Interviewer: How does a small protein grip a site made of exposed strands, glycine-rich turns and a charged tail, as on this iron-sulfur cluster assembly accessory protein from Myxococcia?

The target: MARPKDKEDKKYPVTLTKAASAQLKKALARERAPDGGVRILLIEAGNGYRYDMQIEKKSSEGDHVSTQGGVKVFVDRFAAQHLNGTQLDFIDAPNGTGFLFHRPEST

The starting 82-residue minibinder: SVKIVKVKSAEEVIKEIKNIKEGEKVILLFEGGYIYLEKDKGILYITFFSGVPSNNYLVPEKNLDDFIEFAKKEELKKIFPQ

Co-folded model of the target and the binder:
Amino acid sequence: MARPKDKEDKKYPVTLTKAASAQLKKALARERAPDGGVRILLIEAGNGYRYDMQIEKKSSEGDHVSTQGGVKVFVDRFAAQHLNGTQLDFIDAPNGTGFLFHRPEST
Amino acid sequence: SVKIVKVKSAEEVIKEIKNIKEGEKVILLFEGGYIYLEKDKGILYITFFSGVPSNNYLVPEKNLDDFIEFAKKEELKKIFPQ
């Protein structure tokens, strides 16, 4: 049986806010893949990386796998090494709508 | 505590990207969108909300000059086309 401390061992390289999971559920339904998941990758861009998200039916070898807010999340192994404690949020504002990968507020 | 800075040109965006300090979170606000900036442990997290979908970047500080040249072409030209 799981001890209380085992809940703290579920560290996710990417943590979804409620807004992000709700929006991703809508995306999965729109793509007719409600049983699928969202794979998070880093793609080389300008000697840095661009975050990318893809709807996939299943995880790939080496992915970090979790379910958050009812959404399966597959984090590519390379991305997981770089994202260490990143939060994925969804922003719906008059001057900009979209996903935001950021570091959570520390205090 | 997120600082909001109004910007009107690519040059002002570049200035703010270069000036962001460790631990700071900044929103660069312009007509038609905004840019979210964060610097943490020598890595810049830069998000362009200038179209759909948003573009999120992770940029090691040592690579910032090269990233800026990339961003001028791929992001800032679309925002400030002059």

Designer: It has to satisfy backbone hydrogen bonds while covering nonpolar patches. All structures and outcomes here are computed, with each effect judged by comparing predicted interfaces rather than by measurement. Each variant mutates the parent, the best binder so far.

Interviewer: Take p.Phe49Ile. That ring lies against target Ile91 and Gly96 through Leu100.

Designer: It is predicted to be harmless, and the parent stays. Isoleucine retains only Gly96, so the ring's broad coverage seems dispensable.

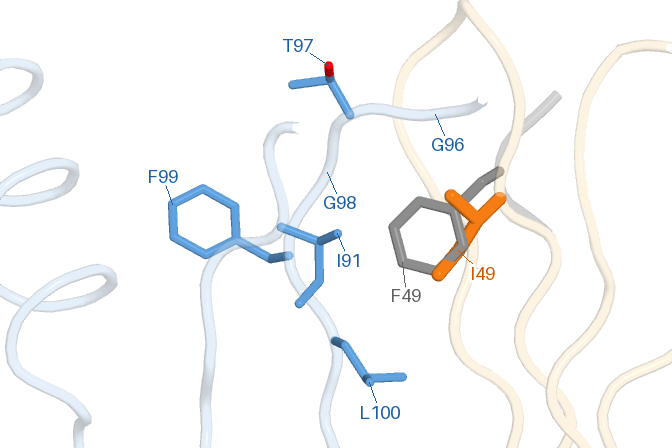
Binder p.Phe49Ile by target Ile91 and Gly96 through Leu100, with the old side chain gray, the new orange and the target blue. In every panel, a dashed line is a polar contact in that particular model; some don't hold up in repeat predictions, and the text doesn't count them.

Interviewer: And p.Tyr57Ile+p.Pro60Phe? The tyrosine rests on target Ala45 and Arg50, while the proline grazes Asn47 and Gly48.

Designer: Predicted binding is greatly reduced. No reliable complex emerges, and neither mutation can be blamed individually.

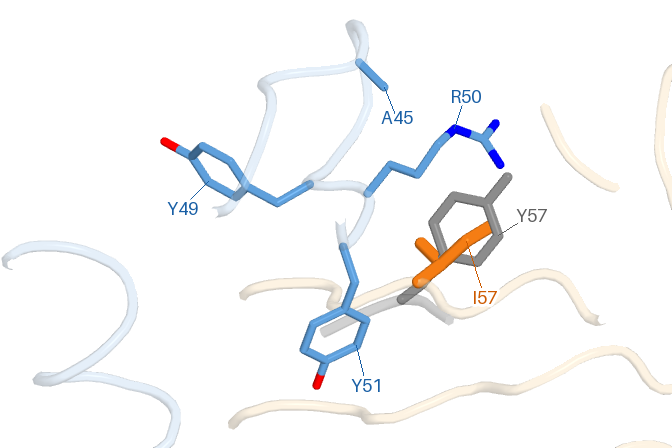
Binder p.Tyr57Ile near target Ala45 and Arg50.

Interviewer: What about p.Tyr34Phe, where the ring meets target Asn95 and Gly96?

Designer: This is predicted to be helpful and becomes the parent. The contacts are the same, so they don't explain the gain. Possibly the hydroxyl was shielded from water without a good partner.

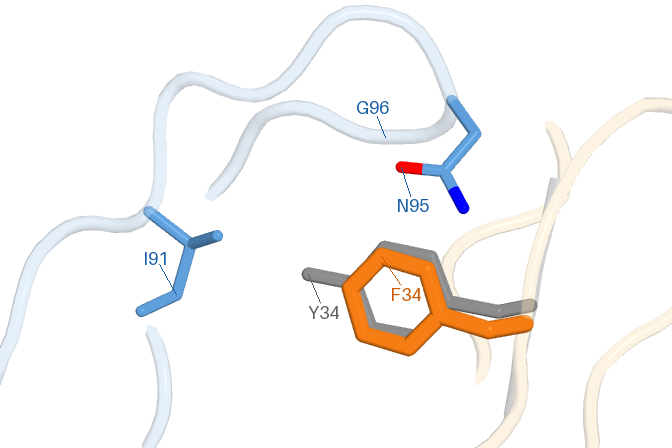
Binder p.Tyr34Phe near target Asn95 and Gly96.

Interviewer: In p.Asn56Trp, the asparagine pairs backbones with target Tyr51, touches Tyr51 and Phe101, and hydrogen-bonds to the Phe99 and Phe101 backbone.

Designer: The variant is far inferior by the score. Tryptophan reaches target Met53 but loses the Phe101 bond, and binder Phe49 and Ser54 shed contacts. Its bulk probably disrupts a close polar fit.

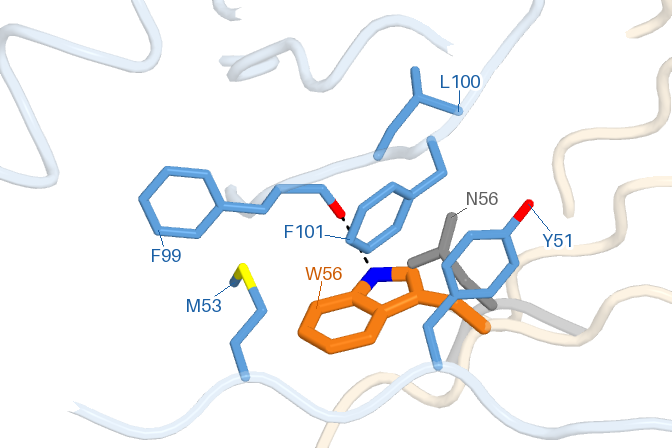
Binder p.Asn56Trp among target Tyr51, Met53, Phe99 and Phe101.

Interviewer: How does p.Lys25Glu fare? The lysine hydrogen-bonds to target Arg103's backbone.

Designer: Predicted binding is reduced. Glutamate finds no lasting partner, and binder Glu38 stops packing against Arg103. A carboxylate cannot donate that bond, and nearby target Glu105 may repel it.

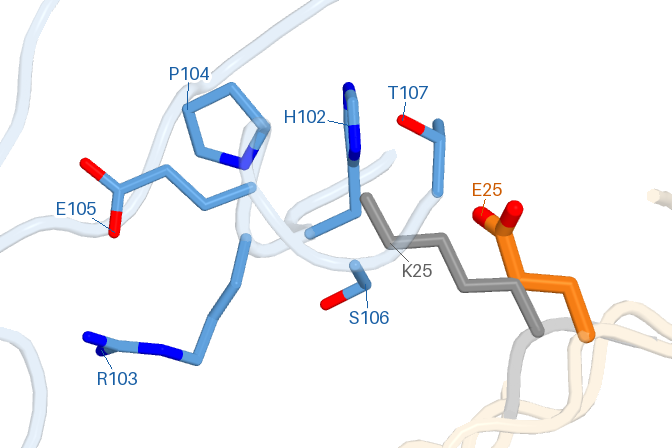
Binder p.Lys25Glu near target Arg103 and Glu105.

Interviewer: Consider p.Ser1Gly+p.Phe70Asp. The serine's backbone bonds to target Glu105, and the ring covers Ala45 and Gly46.

Designer: The pair is predicted to be harmful. Glycine only brushes Glu105. Aspartate bonds to target Asn47, but binder Asp66 loses its own bond there and Phe67 leaves Gly46. Lost nonpolar cover may matter, though either mutation could contribute.

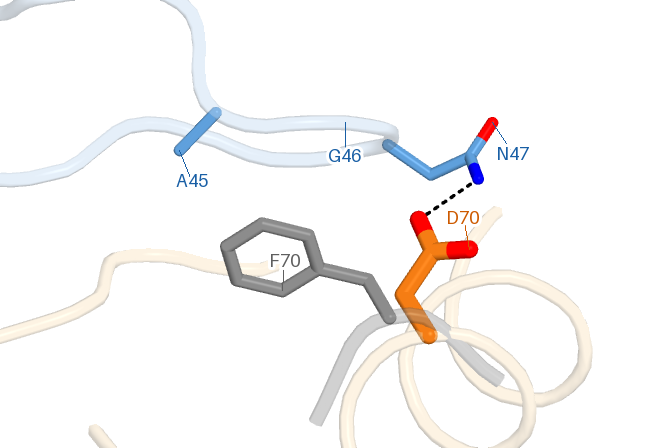
Binder p.Phe70Asp beside target Ala45, Gly46 and Asn47.

Interviewer: And p.Phe70Val alone, over that same Ala45 and Gly46?

Designer: Predicted binding is sharply reduced. Valine hardly reaches them, and binder Phe67 again leaves Gly46. Such small target residues probably need a large, flat partner. Aspartate's hydrogen bond may have partly compensated for the missing ring.

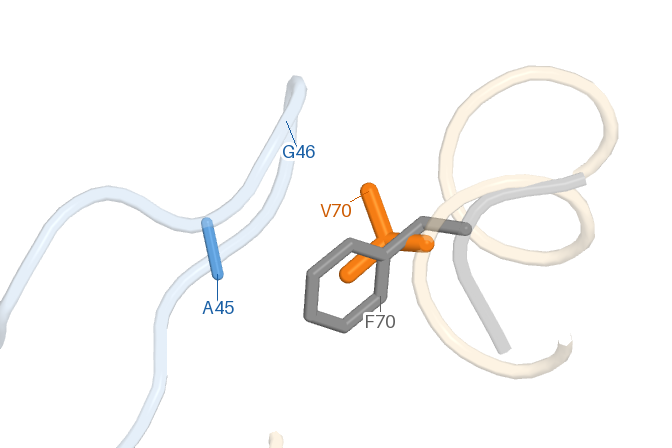
Binder p.Phe70Val beside target Ala45 and Gly46.

Interviewer: What of p.Tyr57Phe+p.Leu58Asp? The tyrosine contacts target Ala45 and Arg50. The leucine pairs backbones with target Tyr49 and nestles against Tyr49 and Tyr51.

Designer: It is predicted to be very harmful, with no dependable docking. Burying a charge against two aromatic rings is a plausible cause, but the missing hydroxyl could also count.

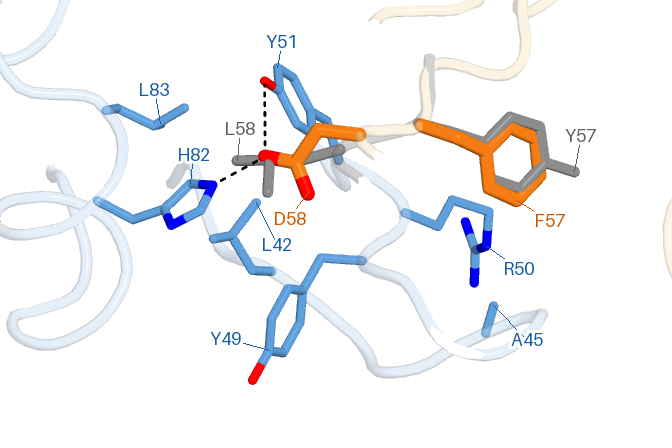
Binder p.Tyr57Phe+p.Leu58Asp near target Ala45, Tyr49, Arg50 and Tyr51.

Interviewer: Now p.Glu38Tyr. The glutamate lies along target Arg103 and hydrogen-bonds to its backbone.

Designer: That is inferior by the score. Tyrosine keeps the packing, and binder Phe49 gains target Phe99, but the hydrogen bond disappears, which likely explains the cost.

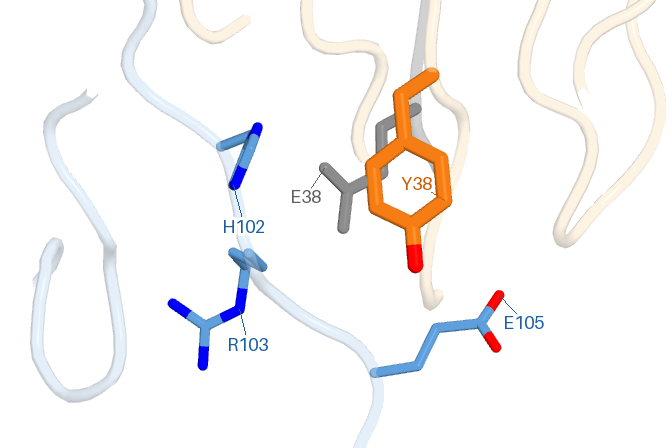
Binder p.Glu38Tyr near target His102 and Arg103.

Interviewer: And p.Glu38Asp, facing the same Arg103?

Designer: Predicted binding is reduced here too. The shorter acid keeps the bond but loses the packing, suggesting that glutamate's value lies in supplying both.

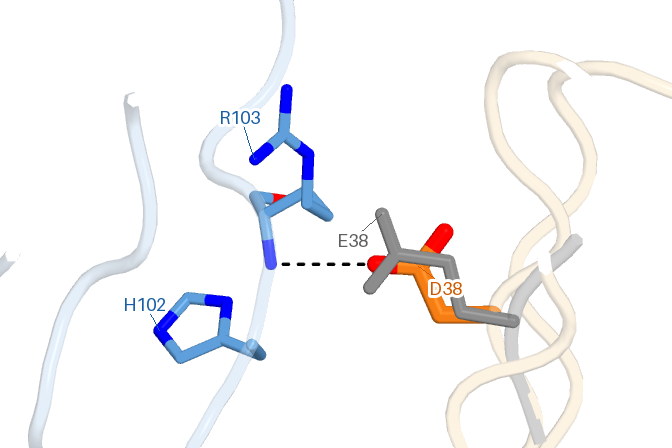
Binder p.Glu38Asp near target His102 and Arg103.

Interviewer: What happens with p.Tyr57Ala+p.Phe67Tyr? The old rings sit on target Ala45 and Arg50, and on Gly46, respectively.

Designer: The result is far inferior by the score. Alanine just skims target Tyr49 and Arg50, tyrosine skims Asn47, and contacts shift around binder Phe49, Ser54 and Asn56. Losing both packing interactions probably unsettles the interface, though their shares are unknown.

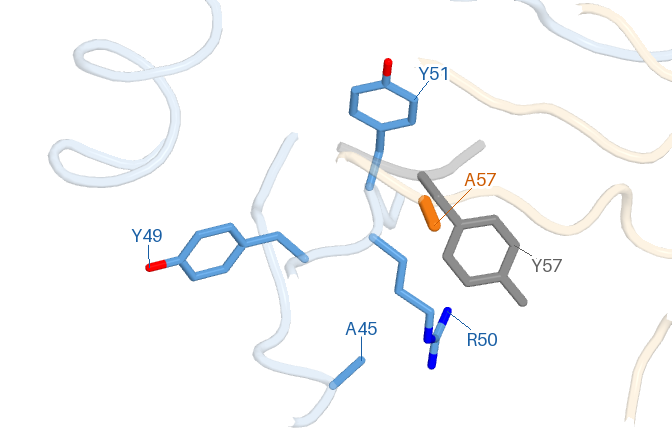
Binder p.Tyr57Ala near target Ala45, Tyr49 and Arg50.

Interviewer: How about p.Glu38Arg, replacing the acid that packs and bonds with target Arg103?

Designer: It is predicted to be severely harmful. Arginine scarcely meets target His102 or Arg103, binder Lys25 loses its Arg103 bond, and Tyr36 leaves His102. Both of glutamate's roles vanish, and charge repulsion may add to the damage.

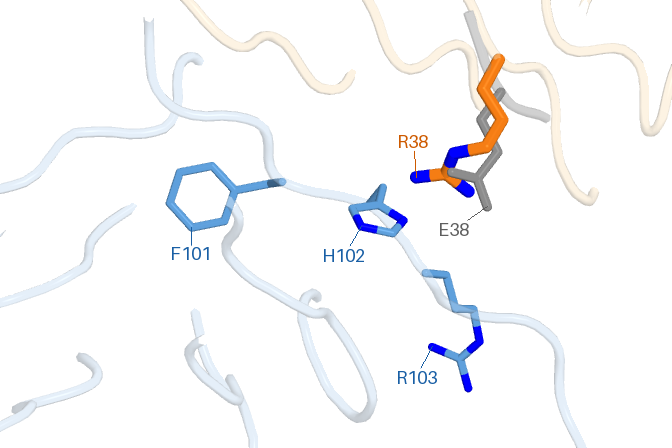
Binder p.Glu38Arg near target His102 and Arg103.

Interviewer: Take p.Phe49Asp+p.Tyr57Leu. The phenylalanine touches target Ile91, Gly96 through Gly98 and Leu100, and the tyrosine Ala45 and Arg50.

Designer: Predicted binding is heavily reduced, and the placement becomes uncertain. Aspartate may suit that largely nonpolar patch poorly. However, every variant replacing Tyr57 has fared badly, always with a second mutation, so the cause is unresolved.

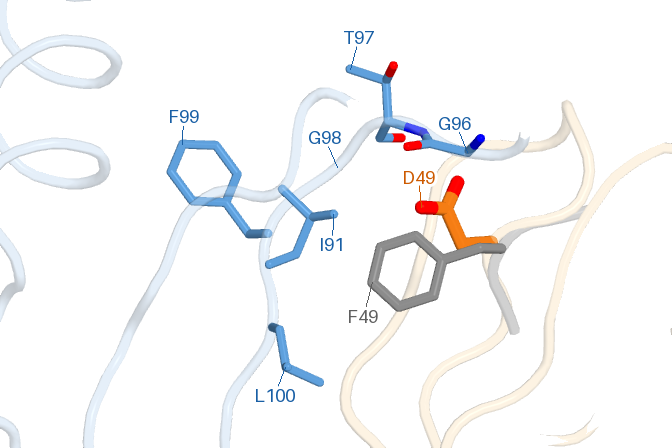
Binder p.Phe49Asp, laid onto the parent's pose, by target Ile91 and Gly96 through Leu100.

Interviewer: And p.Asn63Arg? This loop asparagine touches target Asn47 and bonds to its backbone.

Designer: The mutation is predicted to be harmful. Arginine still touches Asn47, but the bond goes, as does the one from binder Asp66. A short amide seems to fit this turn better.

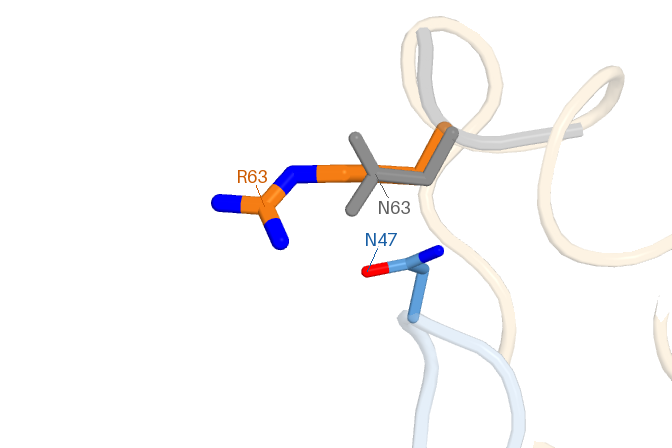
Binder p.Asn63Arg beside target Asn47.

Interviewer: What about p.Leu29Phe+p.Leu58Ala? Leu29 hardly contacts target Asn95, while Leu58 pairs with target Tyr49 and packs against it and Tyr51.

Designer: Together they are inferior by the score. Phenylalanine settles against Asn95. Alanine preserves the backbone pairing and Tyr51 contact but loses Tyr49 packing, a possible cause that isn't isolated.

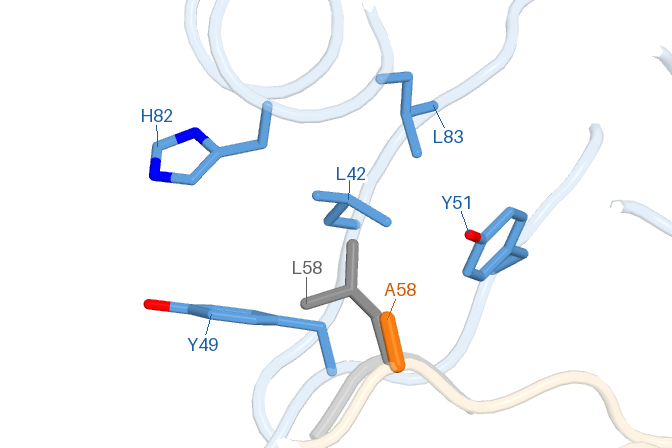
Binder p.Leu58Ala near target Tyr49 and Tyr51.

Interviewer: And p.Tyr45Arg+p.Pro53Ser? The tyrosine leans on target Arg103, and the proline has no consistent partner.

Designer: Predicted binding is improved, and this becomes the parent. Arginine hydrogen-bonds to target Tyr51 and Thr86, and still packs against Arg103 despite their like charges. Binder Ser53 and Gly51 both form backbone bonds with target Thr97, and Glu38 gains His102. Removing proline frees a backbone NH, which may help the pairing, but neither mutation earns the credit alone.

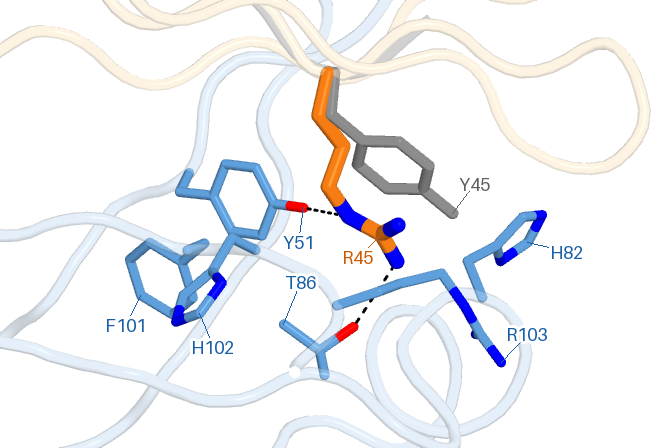
Binder p.Tyr45Arg near target Tyr51, Thr86 and Arg103.

Interviewer: Which design is best overall?

Designer: The one carrying p.Tyr34Phe+p.Tyr45Arg+p.Pro53Ser. It is far superior to the start by the score, with a confidently predicted interface.

Its sequence: SVKIVKVKSAEEVIKEIKNIKEGEKVILLFEGGFIYLEKDKGILRITFFSGVSSNNYLVPEKNLDDFIEFAKKEELKKIFPQ

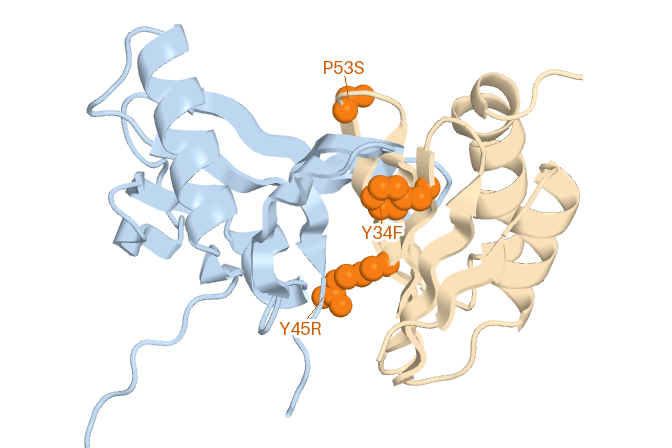
The final complex, with the target pale blue, the binder pale orange and the changed side chains as orange spheres.

Interviewer: So what does this target want from a binder?

Designer: The predictions favor a strand that pairs with target Tyr49 and Tyr51, with compact, polar binder Asn56 also bonding to the Phe99 and Phe101 backbone. They support keeping Tyr57 and nonpolar Leu58, though only paired mutations test those. Binder Phe70 suits target Ala45 and Gly46, Asn63 suits Asn47, and Phe34 suits Asn95 and Gly96, while binder position 49 accepts either phenylalanine or isoleucine.

At target Arg103, they favor binder Lys25 as a donor and Glu38 for both its reach and its acid. Binder Arg45 and Ser53 are favored as a pair, adding hydrogen bonds. They argue against bulk at binder position 56, shrinking 70, arginine at 63, and reversing the charge at 25 or 38.